The nanobody covered a mostly helical surface of the SprT-like protein from Staphylococcus carnosus. This surface comprised the N-terminal helix, a central helical stretch, and the end of a later helix with its adjoining loop, and it mixed acidic, basic and hydrophobic side chains.

Target sequence: MDNIKLQKLTESISESDFGLSFKHTAYFNPRLRTTGGRYLLGSHDIEINPKQFEKFGETALIDIIKHELCHYHLHIQRKGYKHKDADFKKLSQKVGAPRFCAAIENYEERANYIYKCLGCGETFKRIRKVNTRKMVCGKCKGKLHLHKHIK

Starting nanobody: QVQLQESGGGLVQAGGSLRLSCAASGYTVSNLNVGWYRQAPGKEREFVAAIYYGIIELYADSVKGRFTISRDNAKNTVYLQMNSLKPEDTAVYYCAARIRSSRDRRQYWGQGTQVTVSS

All structures and outcomes described here were predicted by computation, and none was checked by experiment. Residues are numbered sequentially along each chain, without an antibody numbering scheme.

## Variant 1: A50H+S102H

A50H+S102H, in CDR2 and CDR3 respectively, was predicted to bind worse than the starting design. Both mutations replaced a small side chain with a bulkier imidazole ring. Neither design could be placed reliably on the target, so contacts could not explain the loss, and the start remained the current lead.

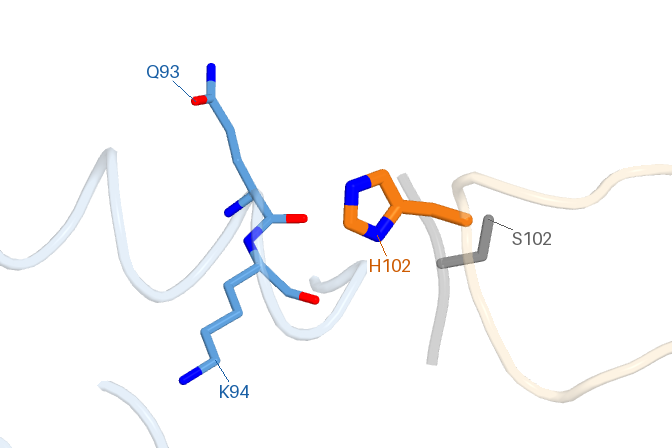
S102H is shown near target Gln93 and Lys94, with the old side chain in gray, the new one in orange and target residues in blue. Each close-up shows one of several predicted models, with close polar atoms joined by dashes; the text counts only contacts that most of the models share.

## Variant 2: Y53H

Y53H in CDR2 was predicted to be deleterious and was dropped. Histidine offers a smaller, more polar ring than tyrosine, which may have cost packing surface, but the binding mode was uncertain both before and after the change.

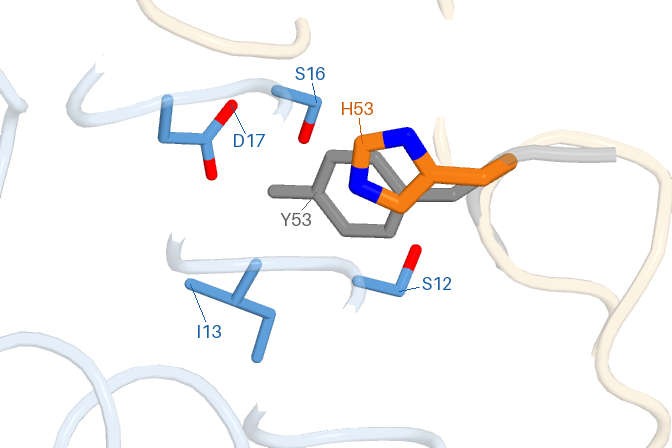
Y53H is shown with target Ser12, Ile13, Ser16 and Asp17, the old binder laid onto the new pose.

## Variant 3: R100K

With R100K in CDR3, the nanobody was predicted to bind more weakly. Lysine kept the positive charge while giving up arginine's broad guanidinium group. With no dependable placement for either design, the cause remained open, and the current lead was unchanged.

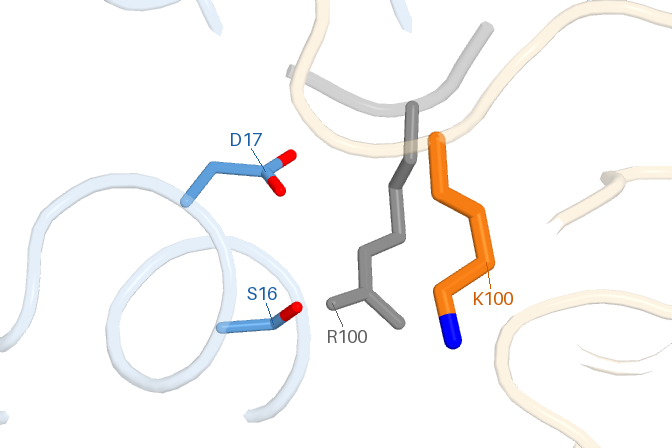
R100K is shown beside target Ser16 and Asp17.

## Variant 4: S101G

S101G in CDR3 was predicted to be beneficial and was carried forward. The nanobody now had a defined position, with its Gly101 lightly touching target Asp17, Lys66, Lys94 and Val95. Such faint contacts hardly explained the gain; replacing serine may instead have changed how the loop settled against the surface.

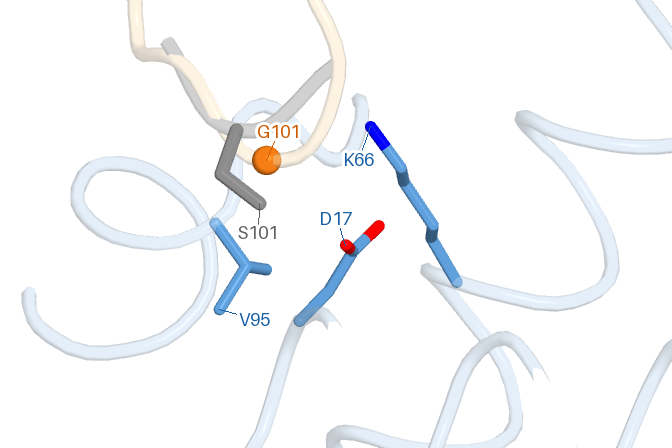
S101G is shown with target Asp17, Lys66 and Val95.

## Variant 5: R103H

R103H in CDR3 was predicted to be neutral. Binder Arg103 had rested against target Gln93, whereas histidine only brushed Gln93, Lys94 and Gly96. Binder Ser102 gained a hydrogen bond between its backbone and that of target Gly96, but binder Arg100 lost its bond to target Ser16, and binder Arg98 came near the like-charged target Lys66. These changes may have cancelled out, and the mutation was not kept.

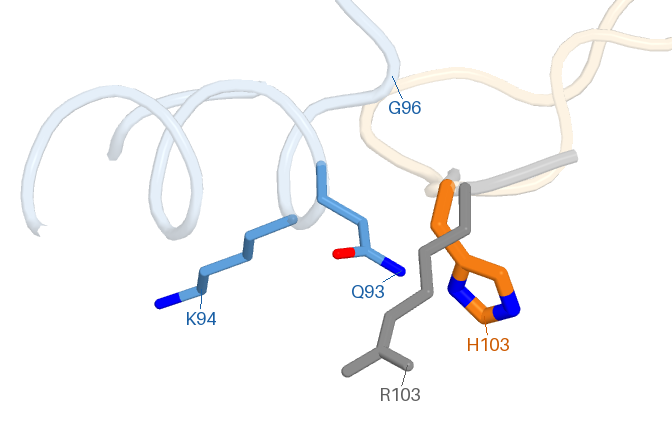
R103H is shown near target Gln93, Lys94 and Gly96.

## Variant 6: I56F

The CDR2 variant I56F was predicted to bind about as well as the current lead. Both side chains lay against target Lys8 and Leu9, suggesting that this patch accepted either a branched or an aromatic hydrophobic group. Binder Ala50 and Leu58 gained packing against target Glu58, and binder Tyr53 traded target Ser12 for Ile62, while the backbone of binder Glu57 lost its hydrogen bond to target Lys5. Isoleucine was retained.

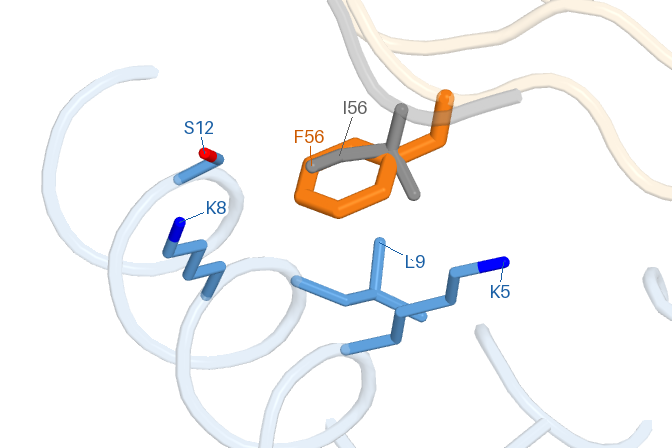
I56F is shown with target Lys5, Lys8, Leu9 and Ser12.

## Variant 7: Y52V+R100I

Y52V+R100I was predicted to bind far more tightly and became the current lead. In CDR2, Val52 preserved the tyrosine's packing against target Glu58 and Ile62 but lost its hydrogen bond to Glu58. In CDR3, Ile100 gave up arginine's hydrogen bond to target Ser16 and only grazed Ser16 and Asp17.

Meanwhile, binder Phe47, Ala50 and Tyr53 gained packing against target Gly57, Glu58 and Ile62, respectively. The smaller valine may have let this face sit closer, outweighing the lost hydrogen bonds, although the gain could not be assigned to either mutation alone.

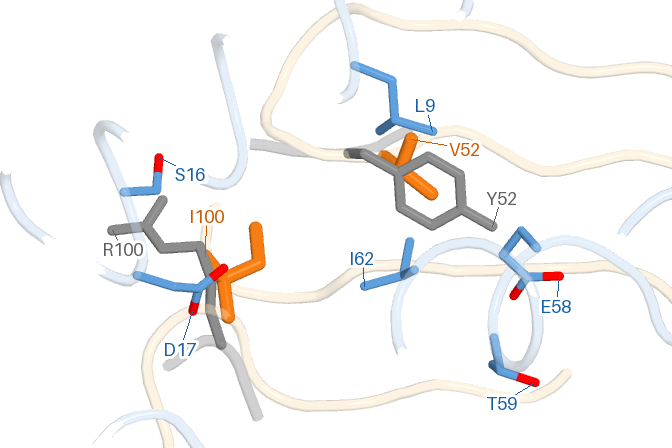
Y52V+R100I is shown with target Ser16, Asp17, Glu58 and Ile62 among the surrounding residues.

## Variant 8: R103P

R103P was predicted to be slightly beneficial and was added to the current lead. Like the arginine before it, this CDR3 proline made only glancing contact with target Gln93, Lys94, Val95 and Gly96. The contacts did not explain the small gain, though proline's restricted backbone may have steadied the loop.

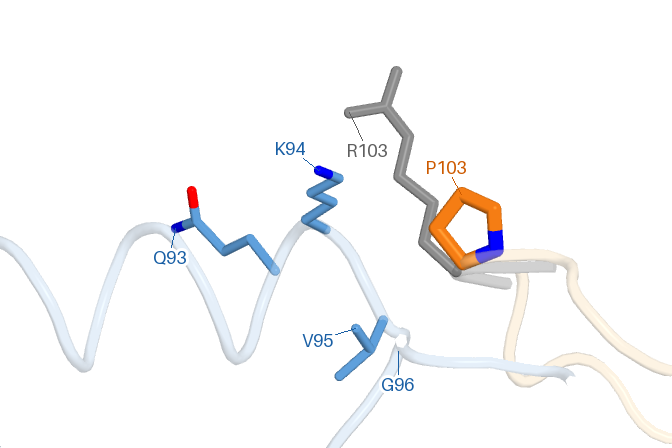
R103P is shown beside target Gln93, Lys94, Val95 and Gly96.

## Variant 9: R105E+Q107H

The CDR3 pair R105E+Q107H was predicted to bind worse and was set aside. Binder Arg105 had formed a salt bridge with target Asp63 and lain against Gly96 and Pro98. With the charge reversed, Glu105 instead paired with target Arg128 and hydrogen-bonded to target Tyr107. Binder His107 kept glutamine's hydrogen bond to target Thr59 and added packing there.

In the framework, Gln1, Gln3 and Tyr37 picked up contacts with target Val136, Lys141 and Thr59, respectively. These additions apparently did not compensate, perhaps because glutamate was poorly suited to the surface around target Asp63.

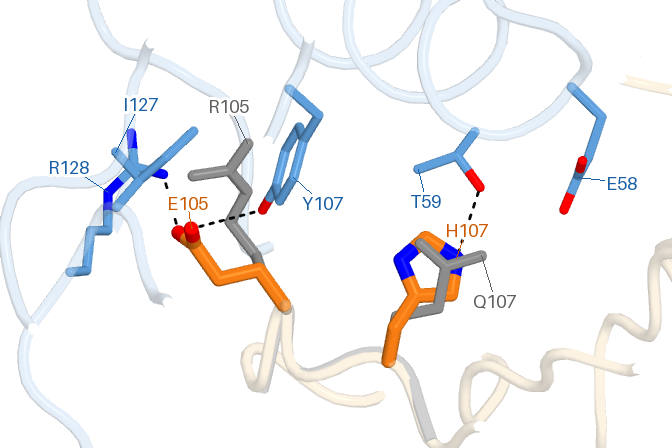
R105E+Q107H is shown with target Thr59, Tyr107 and Arg128, the old binder superimposed on the new pose.

## Variant 10: P103H+R105I

P103H+R105I was predicted to be neutral, and the current lead stood. Binder His103 made firmer contact with target Lys94 than proline had. Binder Ile105 still lay against target Gly96 but lost the Asp63 salt bridge and the Pro98 contact. Either that bridge contributed little or histidine offset its loss; the pair could not distinguish these possibilities.

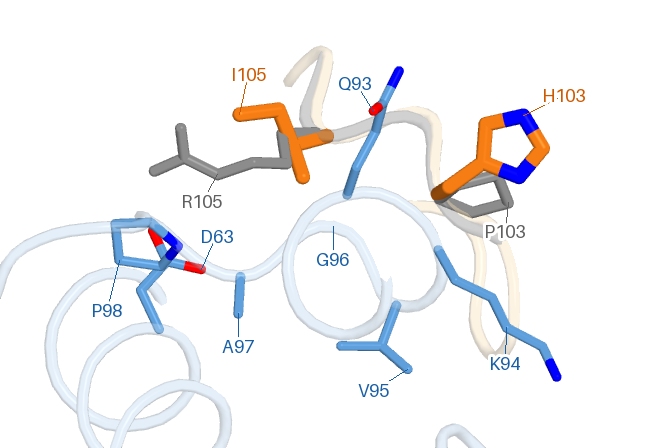
P103H+R105I is shown with target Asp63 and the stretch from Gln93 to Pro98.

## Variant 11: R98N+Q107H

R98N+Q107H, both in CDR3, was predicted to be strongly deleterious and was discarded. In the current lead, binder Arg98 formed a salt bridge with target Asp63, and binder Gln107 hydrogen-bonded to target Thr59. The variant no longer had a reliable binding mode. Short, uncharged asparagine cannot replace that bridge, making it a plausible cause, but neither mutation was examined alone.

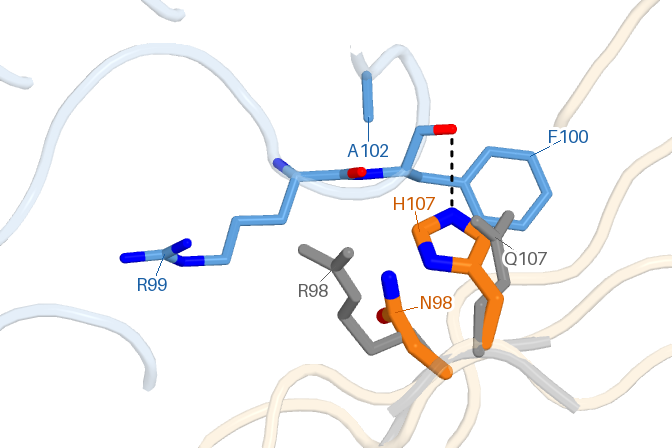
R98N+Q107H is shown with target Arg99, Phe100 and Ala102, the old binder laid onto the new pose.

## Variant 12: G101R

G101R was predicted to leave binding about the same and was not adopted. Arginine kept glycine's backbone hydrogen bond to target Asp17 and added packing and a hydrogen bond with Ser16. Framework Arg45 gained a salt bridge with target Glu122, and binder Ile56 and Leu58 reached target Lys5, although Ile56 left target Lys8. The added contacts brought no net benefit, but the result suggested that this background did not require glycine.

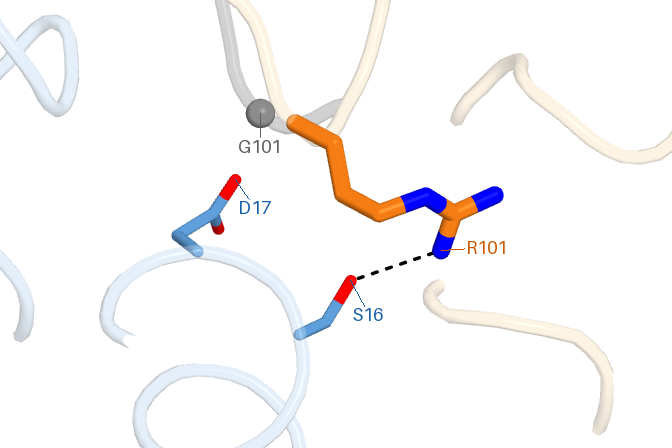
G101R is shown near target Ser16 and Asp17, the old binder overlaid on the new pose.

## Variant 13: L58Y

With L58Y in CDR2, the nanobody was predicted to bind far more weakly. Binder Leu58 had nestled against target Met1 and Phe53. Tyrosine kept both contacts and also reached target Lys5 and Leu9, while framework Phe47 lost its packing against target Glu58. The larger, hydroxyl-bearing ring may have fitted this hydrophobic spot poorly and disturbed its neighbors. Leucine was kept.

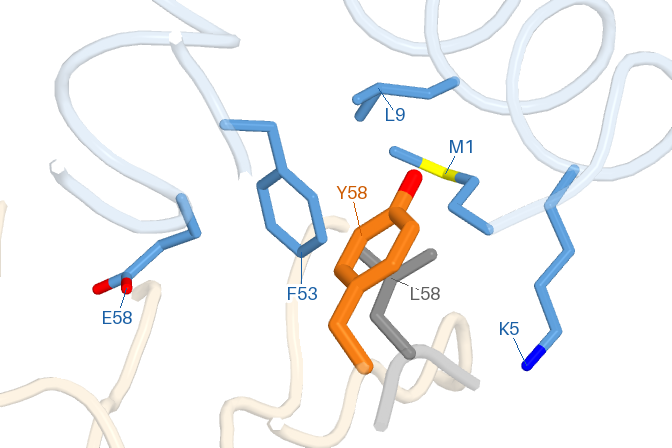
L58Y is shown with target Met1, Lys5, Leu9, Phe53 and Glu58.

## Variant 14: L58R

L58R was predicted to bind much worse than the current lead and was rejected. Arginine left target Met1 and Phe53 for a salt bridge with target Glu58 and a hydrogen bond to Thr59, and the whole nanobody shifted. Binder Asn31, Tyr53 and Ile55 gained contacts along the target's N-terminal helix, but framework Tyr37 lost its hydrogen bond to target Glu58, and framework Phe47 came away from target Phe53 and Gly57. The new polar contacts seemed a poor exchange for the original hydrophobic fit.

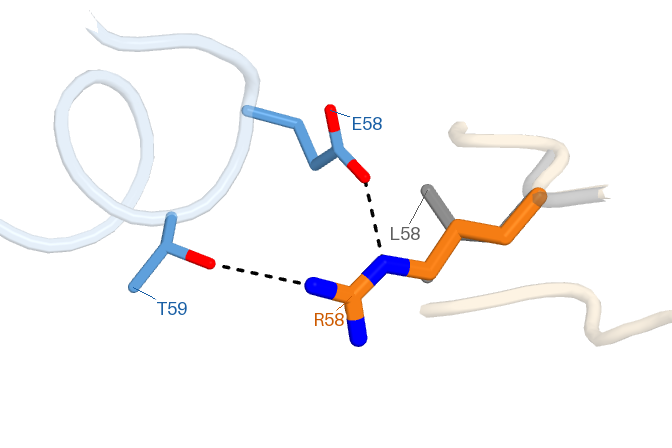
L58R is shown with target Glu58 and Thr59, the old binder superimposed on the new pose.

## Variant 15: Q107L

Q107L was predicted to be neutral and was not carried forward. Leucine replaced glutamine's hydrogen bond to target Thr59 with packing against the same residue, and binder Ile56 and Leu58 gained contact with target Lys5. Threonine offers both a hydroxyl and a methyl group, which may explain why either partner served.

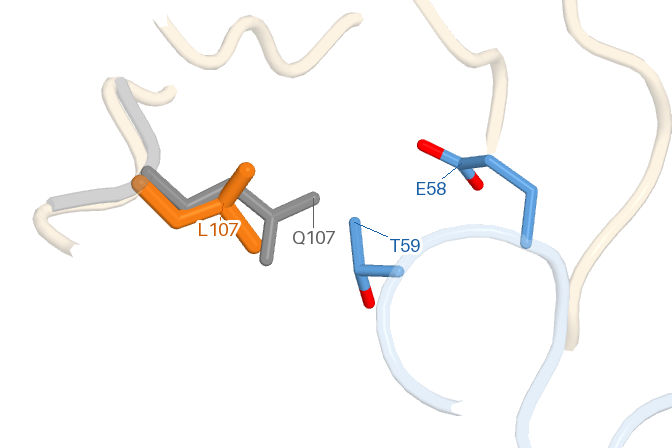
Q107L is shown beside target Glu58 and Thr59.

## Variant 16: L58Y+P103R

L58Y+P103R was predicted to be highly deleterious, leaving the current lead in place. It replaced the leucine against target Met1 and Phe53 and restored arginine where proline had skimmed target Gln93 through Gly96. The resulting complex was too uncertain to assign contacts. Tyrosine was the likelier main cause, since it had been very costly alone, whereas proline and arginine had differed only slightly.

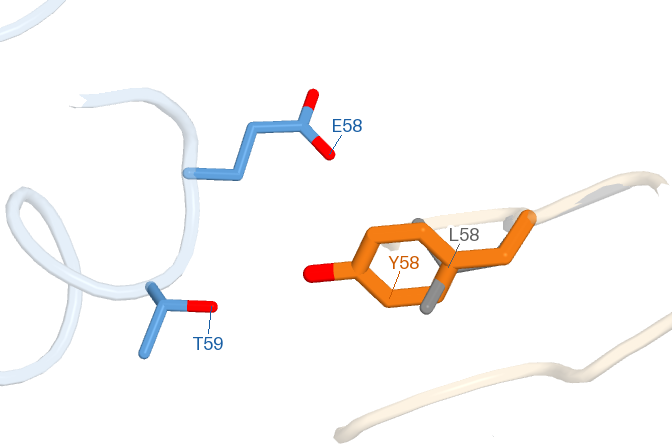
L58Y is shown with target Glu58 and Thr59, the old binder laid onto the new pose.

## Variant 17: R105Y

R105Y was predicted to bind more weakly, so arginine stayed. Tyrosine retained contact with target Gly96 but lost the Asp63 salt bridge and the packing against Pro98. Isoleucine had lost the same contacts without a net penalty alongside P103H, so either that partner mutation had compensated or the rigid aromatic ring carried a cost of its own.

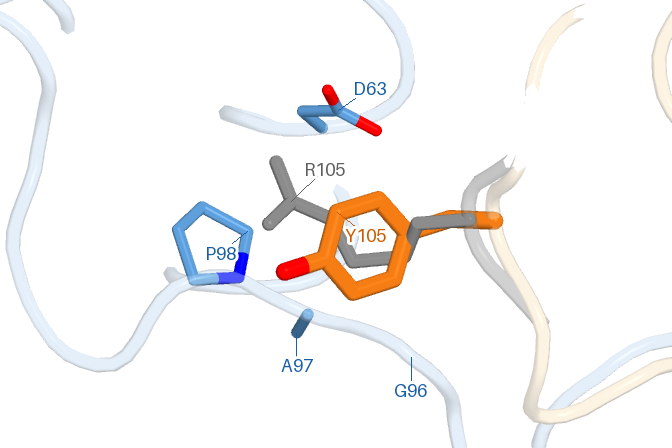
R105Y is shown with target Asp63, Gly96, Ala97 and Pro98.

## Variant 18: I100H

I100H was predicted to bind about as well as the current lead and was not retained. Isoleucine had only brushed target Ser16 and Asp17, whereas histidine hydrogen-bonded to Ser16, and the backbone of binder Ser102 gained a bond to target Asp17. Polar groups give up bonds to water on binding, which may explain why these additions brought no advantage.

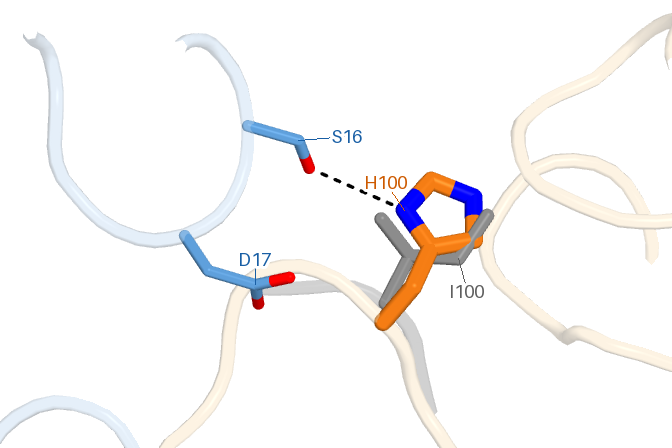
I100H is shown near target Ser16 and Asp17.

## The resulting design and what the target favored

The best design was variant 8, which carried Y52V+R100I+S101G+R103P relative to the start. It was predicted to bind far better than the starting nanobody, with a confidently modelled interface.

Final nanobody: QVQLQESGGGLVQAGGSLRLSCAASGYTVSNLNVGWYRQAPGKEREFVAAIVYGIIELYADSVKGRFTISRDNAKNTVYLQMNSLKPEDTAVYYCAARIIGSPDRRQYWGQGTQVTVSS

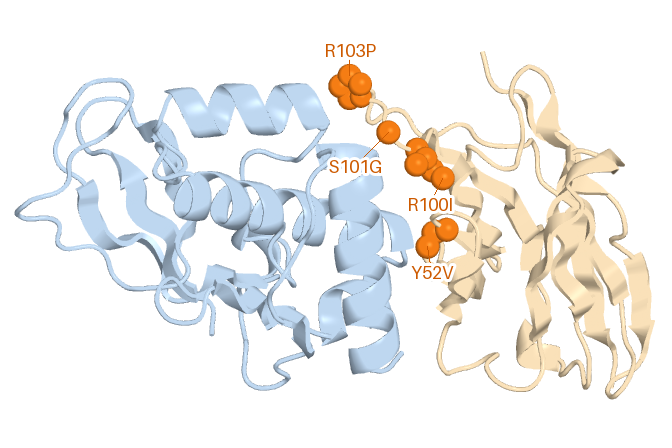
The whole final complex is shown with the target in pale blue, the binder in pale orange and the side chains of Y52V+R100I+S101G+R103P as orange spheres.

The predictions favored a largely hydrophobic face built from CDR2 and the nearby framework. Binder Tyr37 hydrogen-bonded to target Glu58, binder Phe47 and Ala50 packed around that same glutamate, and the compact binder Val52 met target Ile62. Binder Tyr53 spanned target Leu9, Ser12, Ile13, Ser16 and Ile62 and hydrogen-bonded to Asp17. Binder position 56 accepted isoleucine or phenylalanine against target Lys8 and Leu9, next to the backbone bond from binder Glu57 to target Lys5. The clearest preference was for leucine at binder position 58, against target Met1 and Phe53.

In CDR3, the predictions favored arginines at positions 98 and 105 facing target Asp63, although the evidence for Arg98 came from a double mutation and isoleucine was tolerated at 105 alongside P103H. Other binder positions were more permissive: isoleucine or histidine served at 100, glycine or arginine at 101 with its backbone bonded to target Asp17, and glutamine or leucine at 107. Proline held a slight edge over arginine at 103.

The predictions argued against tyrosine or arginine at binder position 58, tyrosine at 105, and the pairs R98N+Q107H and R105E+Q107H. With less structural support, they also disfavored Y53H, R100K and A50H+S102H in the starting background. Overall, they favored preserving close packing around target Met1, Phe53, Glu58 and Ile62 over adding further hydrogen bonds or salt bridges.